# Nanobody substitutions against a Bagridae endonuclease/exonuclease/phosphatase domain-containing protein

The surface covered by this nanobody consisted mainly of β-strands, with a short helix alongside, and mixed hydrophobic side chains with polar and charged ones. It belonged to an endonuclease/exonuclease/phosphatase domain-containing protein from Bagridae, of which the sequence may represent one domain.

Target: MTQFHGAGGSWATVGRRSRRGRRVHRQREKRKGKSVGLRIGTLNVGTMTGKGRELADMMERRKVDILCVQETRWKGSKARSIGAGFKLFYYAVDSKRNGVGVVLKEEFVRNVLEVKRVSDRVMSLKLEFEGVMNVVSGYAPQVGCELEEKERFWSELDEVMESIPTGERW

Starting nanobody: QVQLVESGGGLVQPRGSLRLSCAASGFISSIYFISWYRQAPGKEREMVSTIFIEDGDTNYSDSVKGRFTISRDNAKNTVYLHMNSLKPEDTAVYYCNAITSYGSPWGQGTQVTVSS

Predicted starting complex, target first:
């Protein structure tokens, strides 16, 4: 397994206050004398407009298998290609702010069991990799945001986390 | 939410052709992609083909590449699996599955039998 670390040092799901953060979740692989796993990261992209190819190239170069992204600013709730055999699953209410997503290698699409859209700040994918794994992408409100918005985000995140059965990874 | 109904299965001779349909209804705007799976007796269910709704991109398992084609009719909210050059090994129950924002429903399945 290879780790990928960035600003913030956390999964894009919880506690992020910056526009960027990277956290690696190790998925244990069982092989004699060898460790094999997924490389999972997070990145606040600021906007996906004009950045699909750049992001795909970075993932390919750094051998990132799954990337949680924040601040996509692409309206809609869809999945689309961003180049180099990578698929972006995303949600945003409008094109001007927020938006969350998860980028996967196309070969992992067969591992997707569920896509849960909660808000333009919280999204999750349920994946099958020798057991069920939940990848949650979150974009926490900045310190200056209104209390109601901050409380809404934490409530949305709590809802997602509570929906994950105890026996599944996250 | 989303409901899926498969149709078009049946008995076909080797090297024959068949078209399966997966009709989607309900909250179809929530669908990210639709996949065909198949399951032969005593075997695990396996992915056959996938189509992404937004960009129309498609994916195929190695066992069916060049023989099967997945397509979509937007007006009818229906995904097709065009199966050509059928082999006895293609005998299975074929299922469609949708990955959506609110769940991942399966159709009831349709039997395809390729007799030699």

All structures and binding verdicts came from computed assessments of the interface, not from measurement. Numbering is sequential along each chain and follows no antibody scheme.

At the start, the binder's Tyr32 and Phe33 (CDR1), Phe52 (CDR2) and Ile99 (CDR3) covered target Ala79, Phe89, Val109, Val112 and Val115. Acidic CDR2 residues faced target Lys78, Arg80 and Lys87. Each variant was built on, and compared with, the best design so far, called the baseline.

## Histidine in place of Tyr32, glutamine in place of Asp57

This pair was predicted to weaken binding greatly. Tyr32 had hydrogen-bonded to target Ser77 and rested against Lys78, Ala79, Phe89 and Val115, while Asp57 had a hydrogen bond to target Ser81 and a salt bridge to Lys87. The variant could not be placed reliably, and neither substitution could be singled out.

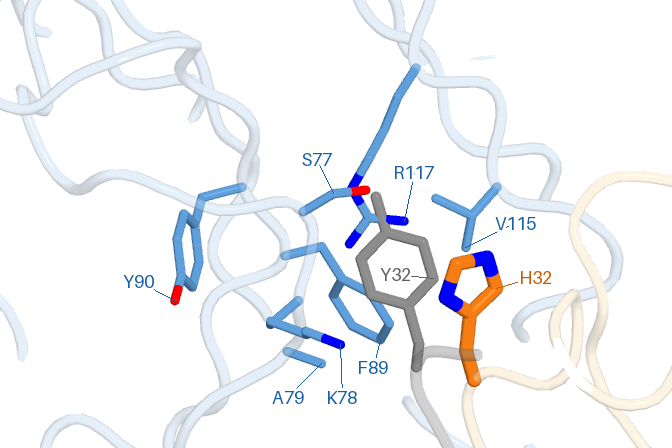
Histidine (orange) in place of Tyr32 (gray), with target residues in blue, including Ser77, Ala79 and Phe89. Each close-up shows one of several predicted models, with close polar atoms joined by dashes; the text follows the consensus of the predictions, so the two can differ.

## Alanine in place of Ser101

The predicted effect was about neutral, and the baseline stayed. Removing this CDR3 hydroxyl cost a hydrogen bond to target Ser77 and left alanine only grazing the surface, while binder Tyr102 settled against target Arg117. The serine's bond appeared dispensable.

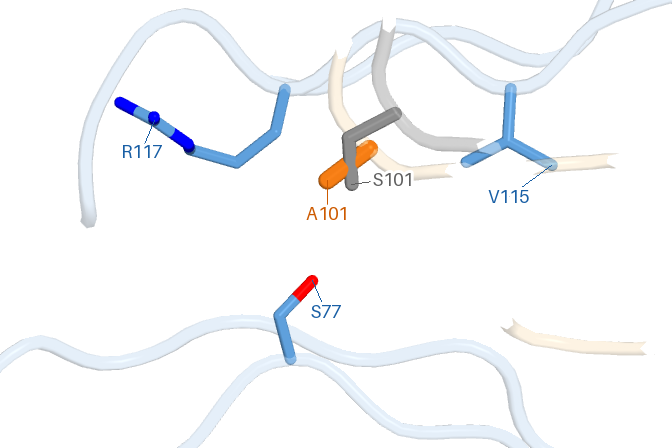
Alanine in place of Ser101, beside target Ser77, Val115 and Arg117.

## Tyrosine in place of Glu54, tryptophan in place of Ser101

By the model, this variant was more likely to bind, and it became the baseline. Tyr54 in CDR2 kept the contact with target Lys78 and also reached Arg80. Trp101 lay against target Ser77 and Arg117, hydrogen-bonding to the serine and pairing its backbone with the arginine's. Aromatic rings can lie along long basic side chains, which may have helped at either site.

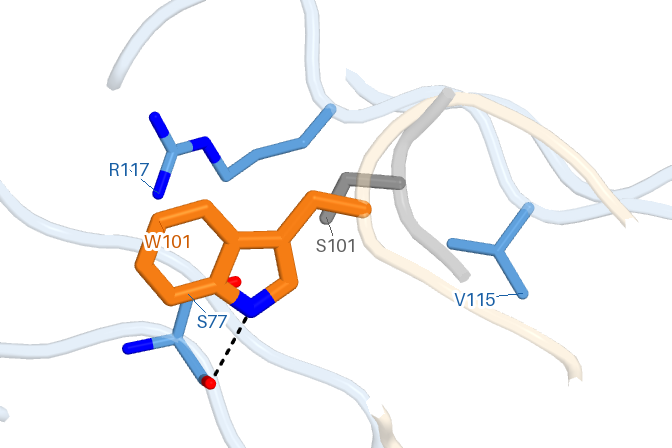
Tryptophan in place of Ser101, with target Ser77, Val115 and Arg117.

## Leucine in place of Phe33, asparagine in place of Asp57

The predicted effect was strongly negative, and no trustworthy pose emerged. Phe33 had covered target Phe89, Val109 and Val112, and Asp57 had paired with target Lys87. Leucine offers less surface than a phenyl ring and asparagine lacks the charge, so either could have contributed.

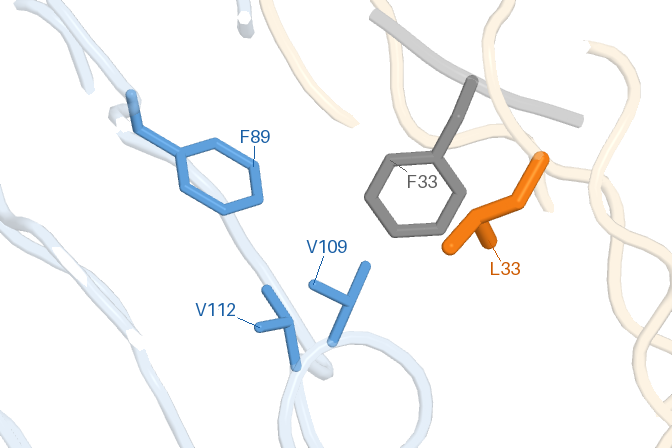
Leucine in place of Phe33, with target Phe89, Val109 and Val112.

## Methionine in place of Thr100

This single CDR3 substitution made the nanobody far less likely to bind, by the model. Thr100 had only brushed target Val115, and the variant had no dependable pose, so contacts did not explain the result. The threonine may have helped shape the loop.

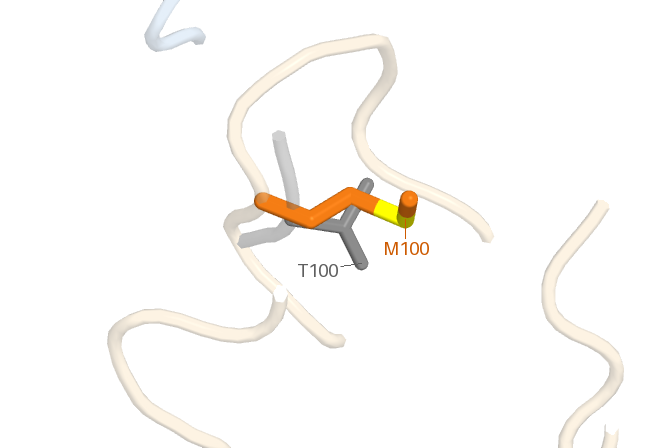
Methionine in place of Thr100, with no target residue near enough to be drawn.

## Glutamate in place of Tyr32, methionine in place of Phe52

Binding was predicted to weaken sharply. Two rings went at once: Tyr32 from the area around target Phe89 and Val115, and Phe52 from target Ala79, Lys87 and Val109. With the variant's placement uncertain, the new contacts were unknown, as was each substitution's share of the loss.

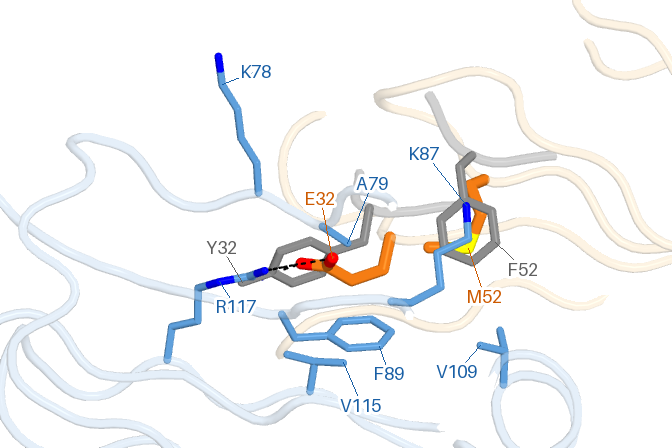
Glutamate in place of Tyr32 and methionine in place of Phe52, with target residues including Ala79, Lys87, Phe89 and Val109.

## Tyrosine in place of Phe33, glutamate in place of Asp57

These conservative substitutions had a negative predicted effect. Tyr33 gained a hydrogen bond to the backbone of target Val109 but lost touch with Val112. Glu57 kept both the salt bridge to target Lys87 and the like-charge proximity to Glu106. A hydroxyl may have suited the hydrophobic patch poorly, though the longer acid could also have been responsible.

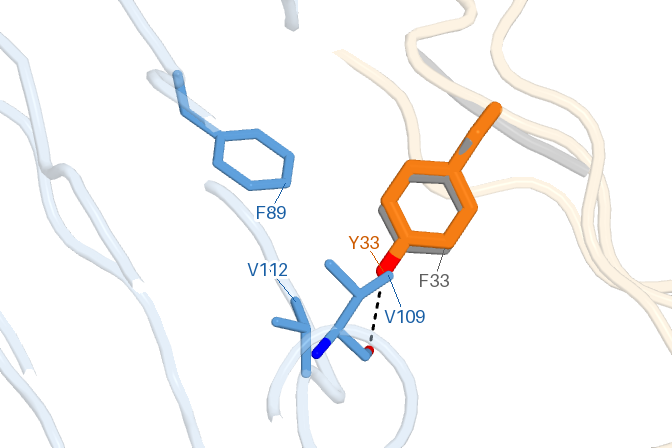
Tyrosine in place of Phe33, beside target Phe89, Val109 and Val112.

## Glutamine in place of Tyr32, methionine in place of Thr50

The model rated this variant less likely to bind. Gln32 hydrogen-bonded to the backbone of target Ala79 but reproduced none of the ring's packing. Met50 in CDR2 leaned on target Val109 and Arg110, where threonine had hardly reached the surface, and binder Trp101 lost its backbone bond to target Arg117. The gains apparently did not cover the losses.

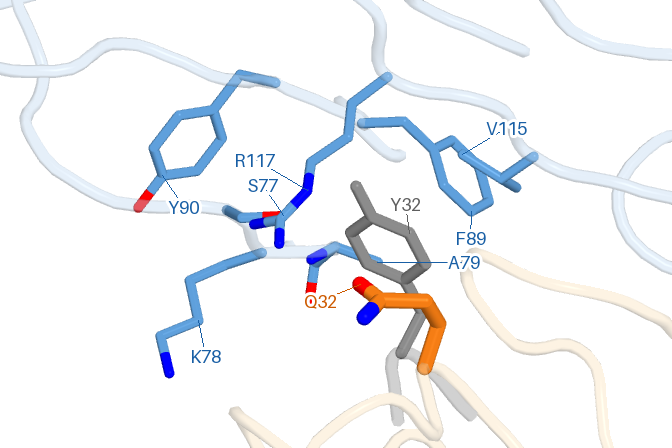
Glutamine in place of Tyr32, with target residues including Ser77, Ala79 and Phe89.

## Aspartate in place of Tyr32

This substitution was predicted to strengthen binding and was carried forward. Asp32 still touched target Ala79 and Phe89, gave up Ser77, Lys78 and Val115, and formed a salt bridge with Arg117. Elsewhere, binder Phe52 gained contact with target Phe89, and binder Asp55 lost a salt bridge to target Lys87. The new charge pair probably outweighed the lost aromatic surface.

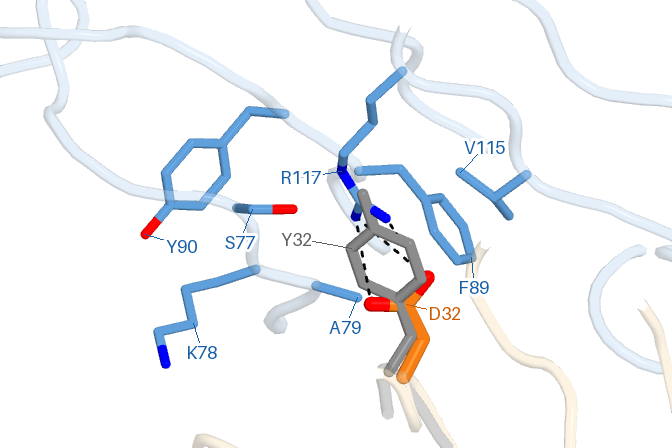
Aspartate in place of Tyr32, with target residues including Ala79, Phe89 and Arg117.

## Alanine in place of Tyr54

The predicted effect was negative. Alanine still met target Lys78 but no longer reached Arg80, and binder Phe52 came away from target Phe89. As a lone substitution, it suggested that Tyr54 contributed in its own right, plausibly by spanning both basic side chains.

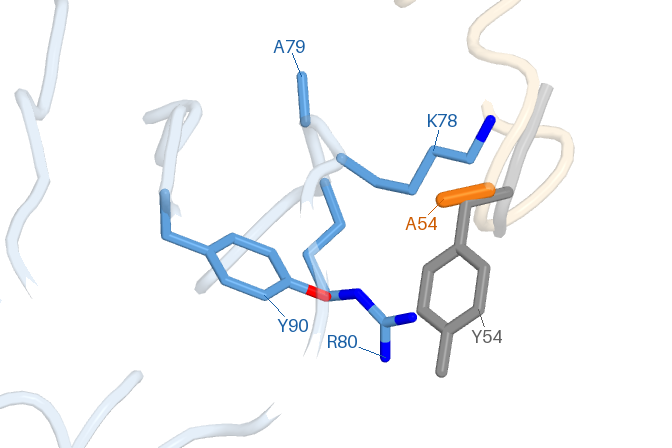
Alanine in place of Tyr54, with target Lys78, Ala79, Arg80 and Tyr90.

## Tyrosine in place of Phe33, lysine in place of Trp101

Together these were predicted to weaken binding. Tyr33 retained the phenylalanine's contacts this time, including target Val112. Trp101 had rested on target Ser77, whereas lysine merely skimmed Val115, and binder Asp32 and Phe52 both lost target Phe89. A positive charge near target Arg117 may have been unfavorable, although the tyrosine could not be cleared.

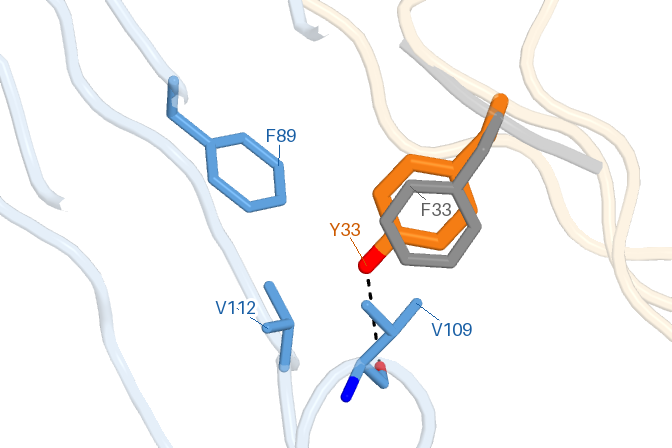
Tyrosine in place of Phe33, shown with target Phe89, Val109 and Val112.

## Valine in place of Asp32, threonine in place of Asp55

By the model, the nanobody became much less likely to bind. Asp32 had paired with target Arg117, while Asp55 had touched target Arg80 and hydrogen-bonded to the backbone of Ser81. No reliable pose was found, but removing two acids opposite a largely basic surface was a plausible cause.

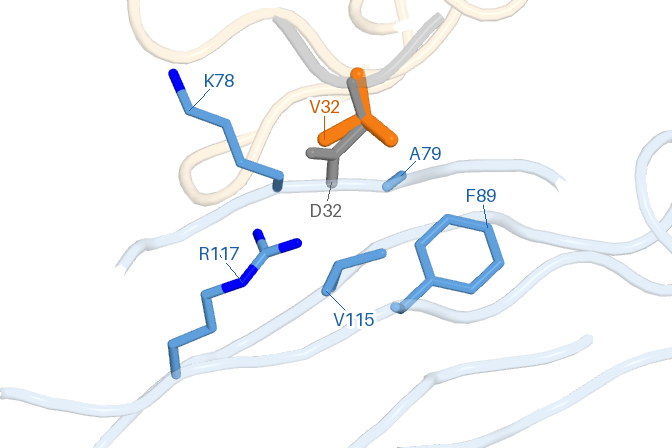
Valine in place of Asp32, with the variant laid onto the earlier design's pose near target Ala79, Phe89 and Arg117.

## Tyrosine in place of Asn59, phenylalanine in place of Ile99

A large negative effect was predicted. Asn59 in CDR2 had hydrogen-bonded to target Glu106, and Ile99 had fitted against target Val112 and Leu113. One or both rings may have been too bulky, but the pose was too uncertain to show it.

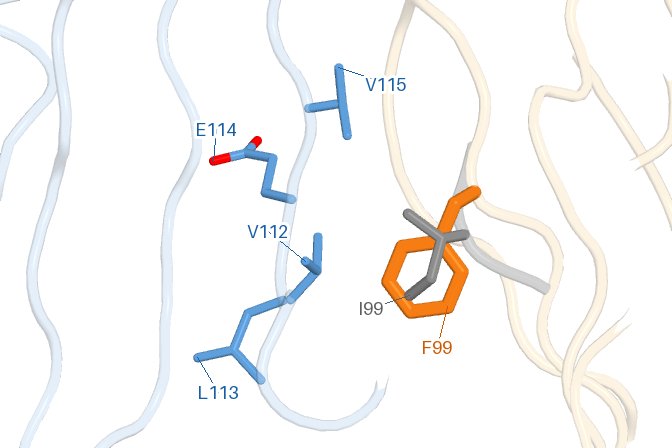
Phenylalanine in place of Ile99, with target Val112, Leu113, Glu114 and Val115.

## Tryptophan in place of Asp57, glutamine in place of Trp101

The predicted effect was positive, and both substitutions entered the baseline. Trp57 gave up the salt bridge to target Lys87, lying instead across Lys87, Glu106 and Val109 and hydrogen-bonding to Glu106. Gln101 exchanged contact with target Ser77 for packing against Arg117 and a hydrogen bond to its backbone. A broad ring with a hydrogen-bond donor plausibly suited the neighborhood of Glu106 better than an acid, but neither substitution was tested alone.

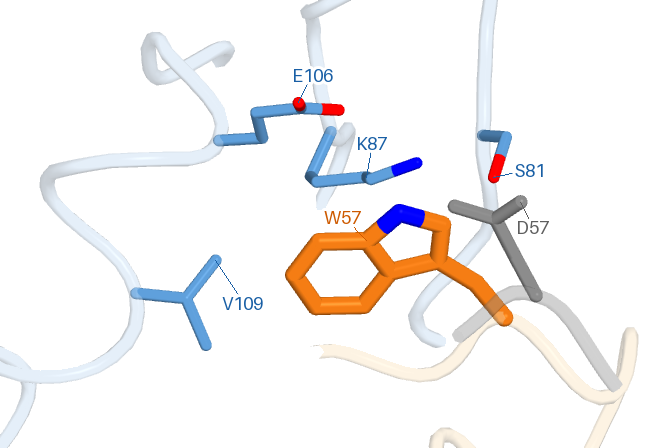
Tryptophan in place of Asp57, with target Ser81, Lys87, Glu106 and Val109.

## Phenylalanine in place of Asp32

Restoring a ring here was predicted to weaken binding severely, and it left no credible pose. Phenylalanine could supply neither the aspartate's salt bridge to target Arg117 nor its hydrogen bond to the Ala79 backbone. Since tyrosine had been tolerated in earlier baselines, the missing polar group may have mattered more than size.

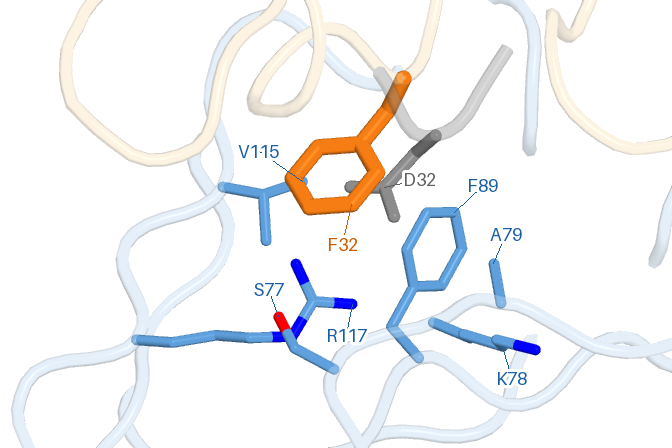
Phenylalanine in place of Asp32, with target residues including Ala79, Phe89 and Arg117.

## Valine in place of Ile99

Predicted binding was essentially unchanged, and isoleucine was retained. Valine kept target Val112 and traded Leu113 and Val115 for Glu114, while binder Thr100 gained a backbone hydrogen bond with target Val115. The site seemed to accept a slightly smaller branched side chain.

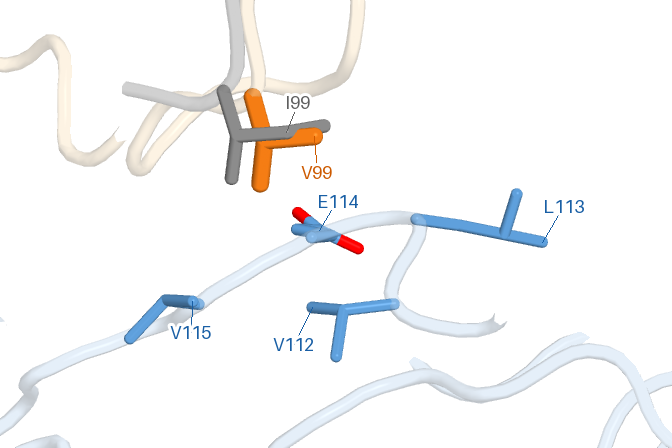
Valine in place of Ile99, beside target Val112, Leu113, Glu114 and Val115.

## Glutamate in place of Asp32, valine in place of Ile99

This variant was less likely to bind, by the model. Glu32 kept the salt bridge to target Arg117 but left Ala79 and Phe89 for Val115, and binder Phe52, Tyr54 and Asp55 all lost contact with target Arg80. Val99 made the same contacts as when it had been neutral alone, so glutamate's extra length was the likelier cause.

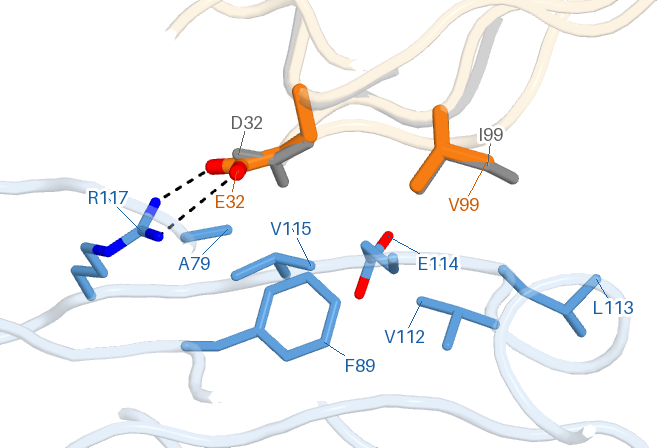
Glutamate in place of Asp32 and valine in place of Ile99, with the old binder laid onto the new pose near target Phe89, Val112, Val115 and Arg117.

## The final design

The best design carried Asp32, Tyr54, Trp57 and Gln101. By the model, it was far more likely to bind than the starting nanobody, and its interface was predicted with confidence.

Final nanobody: QVQLVESGGGLVQPRGSLRLSCAASGFISSIDFISWYRQAPGKEREMVSTIFIYDGWTNYSDSVKGRFTISRDNAKNTVYLHMNSLKPEDTAVYYCNAITQYGSPWGQGTQVTVSS

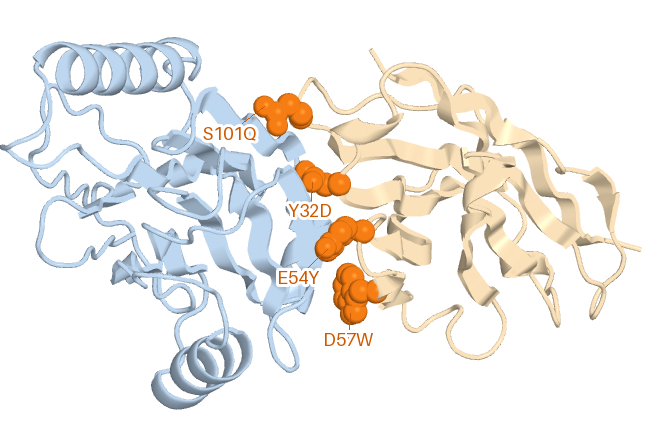
The whole final complex, with the target pale blue, the binder pale orange and the side chains that differ from the start as orange spheres.

## What the predictions favored

The predictions favored hydrophobic cover of target Ala79, Phe89, Val109, Val112 and Val115, supplied by binder Phe33, Phe52 and a branched aliphatic residue at 99. At binder position 32 they preferred aspartate, which paired with target Arg117 while staying against Ala79 and Phe89. In CDR2 they favored Tyr54 across target Lys78 and Arg80, with binder Asp55 retained beside target Ser81. Binder Trp57, over target Lys87 and Glu106, and binder Gln101, at target Arg117, were supported as a pair.

The clearest binder substitutions to avoid were phenylalanine at 32, alanine at 54 and methionine at 100, each unfavorable alone, and probably glutamate at 32. Replacing Phe33 or Phe52, adding rings at 59 and 99, and placing lysine at 101 were also predicted to weaken binding, though each was tested only alongside another substitution.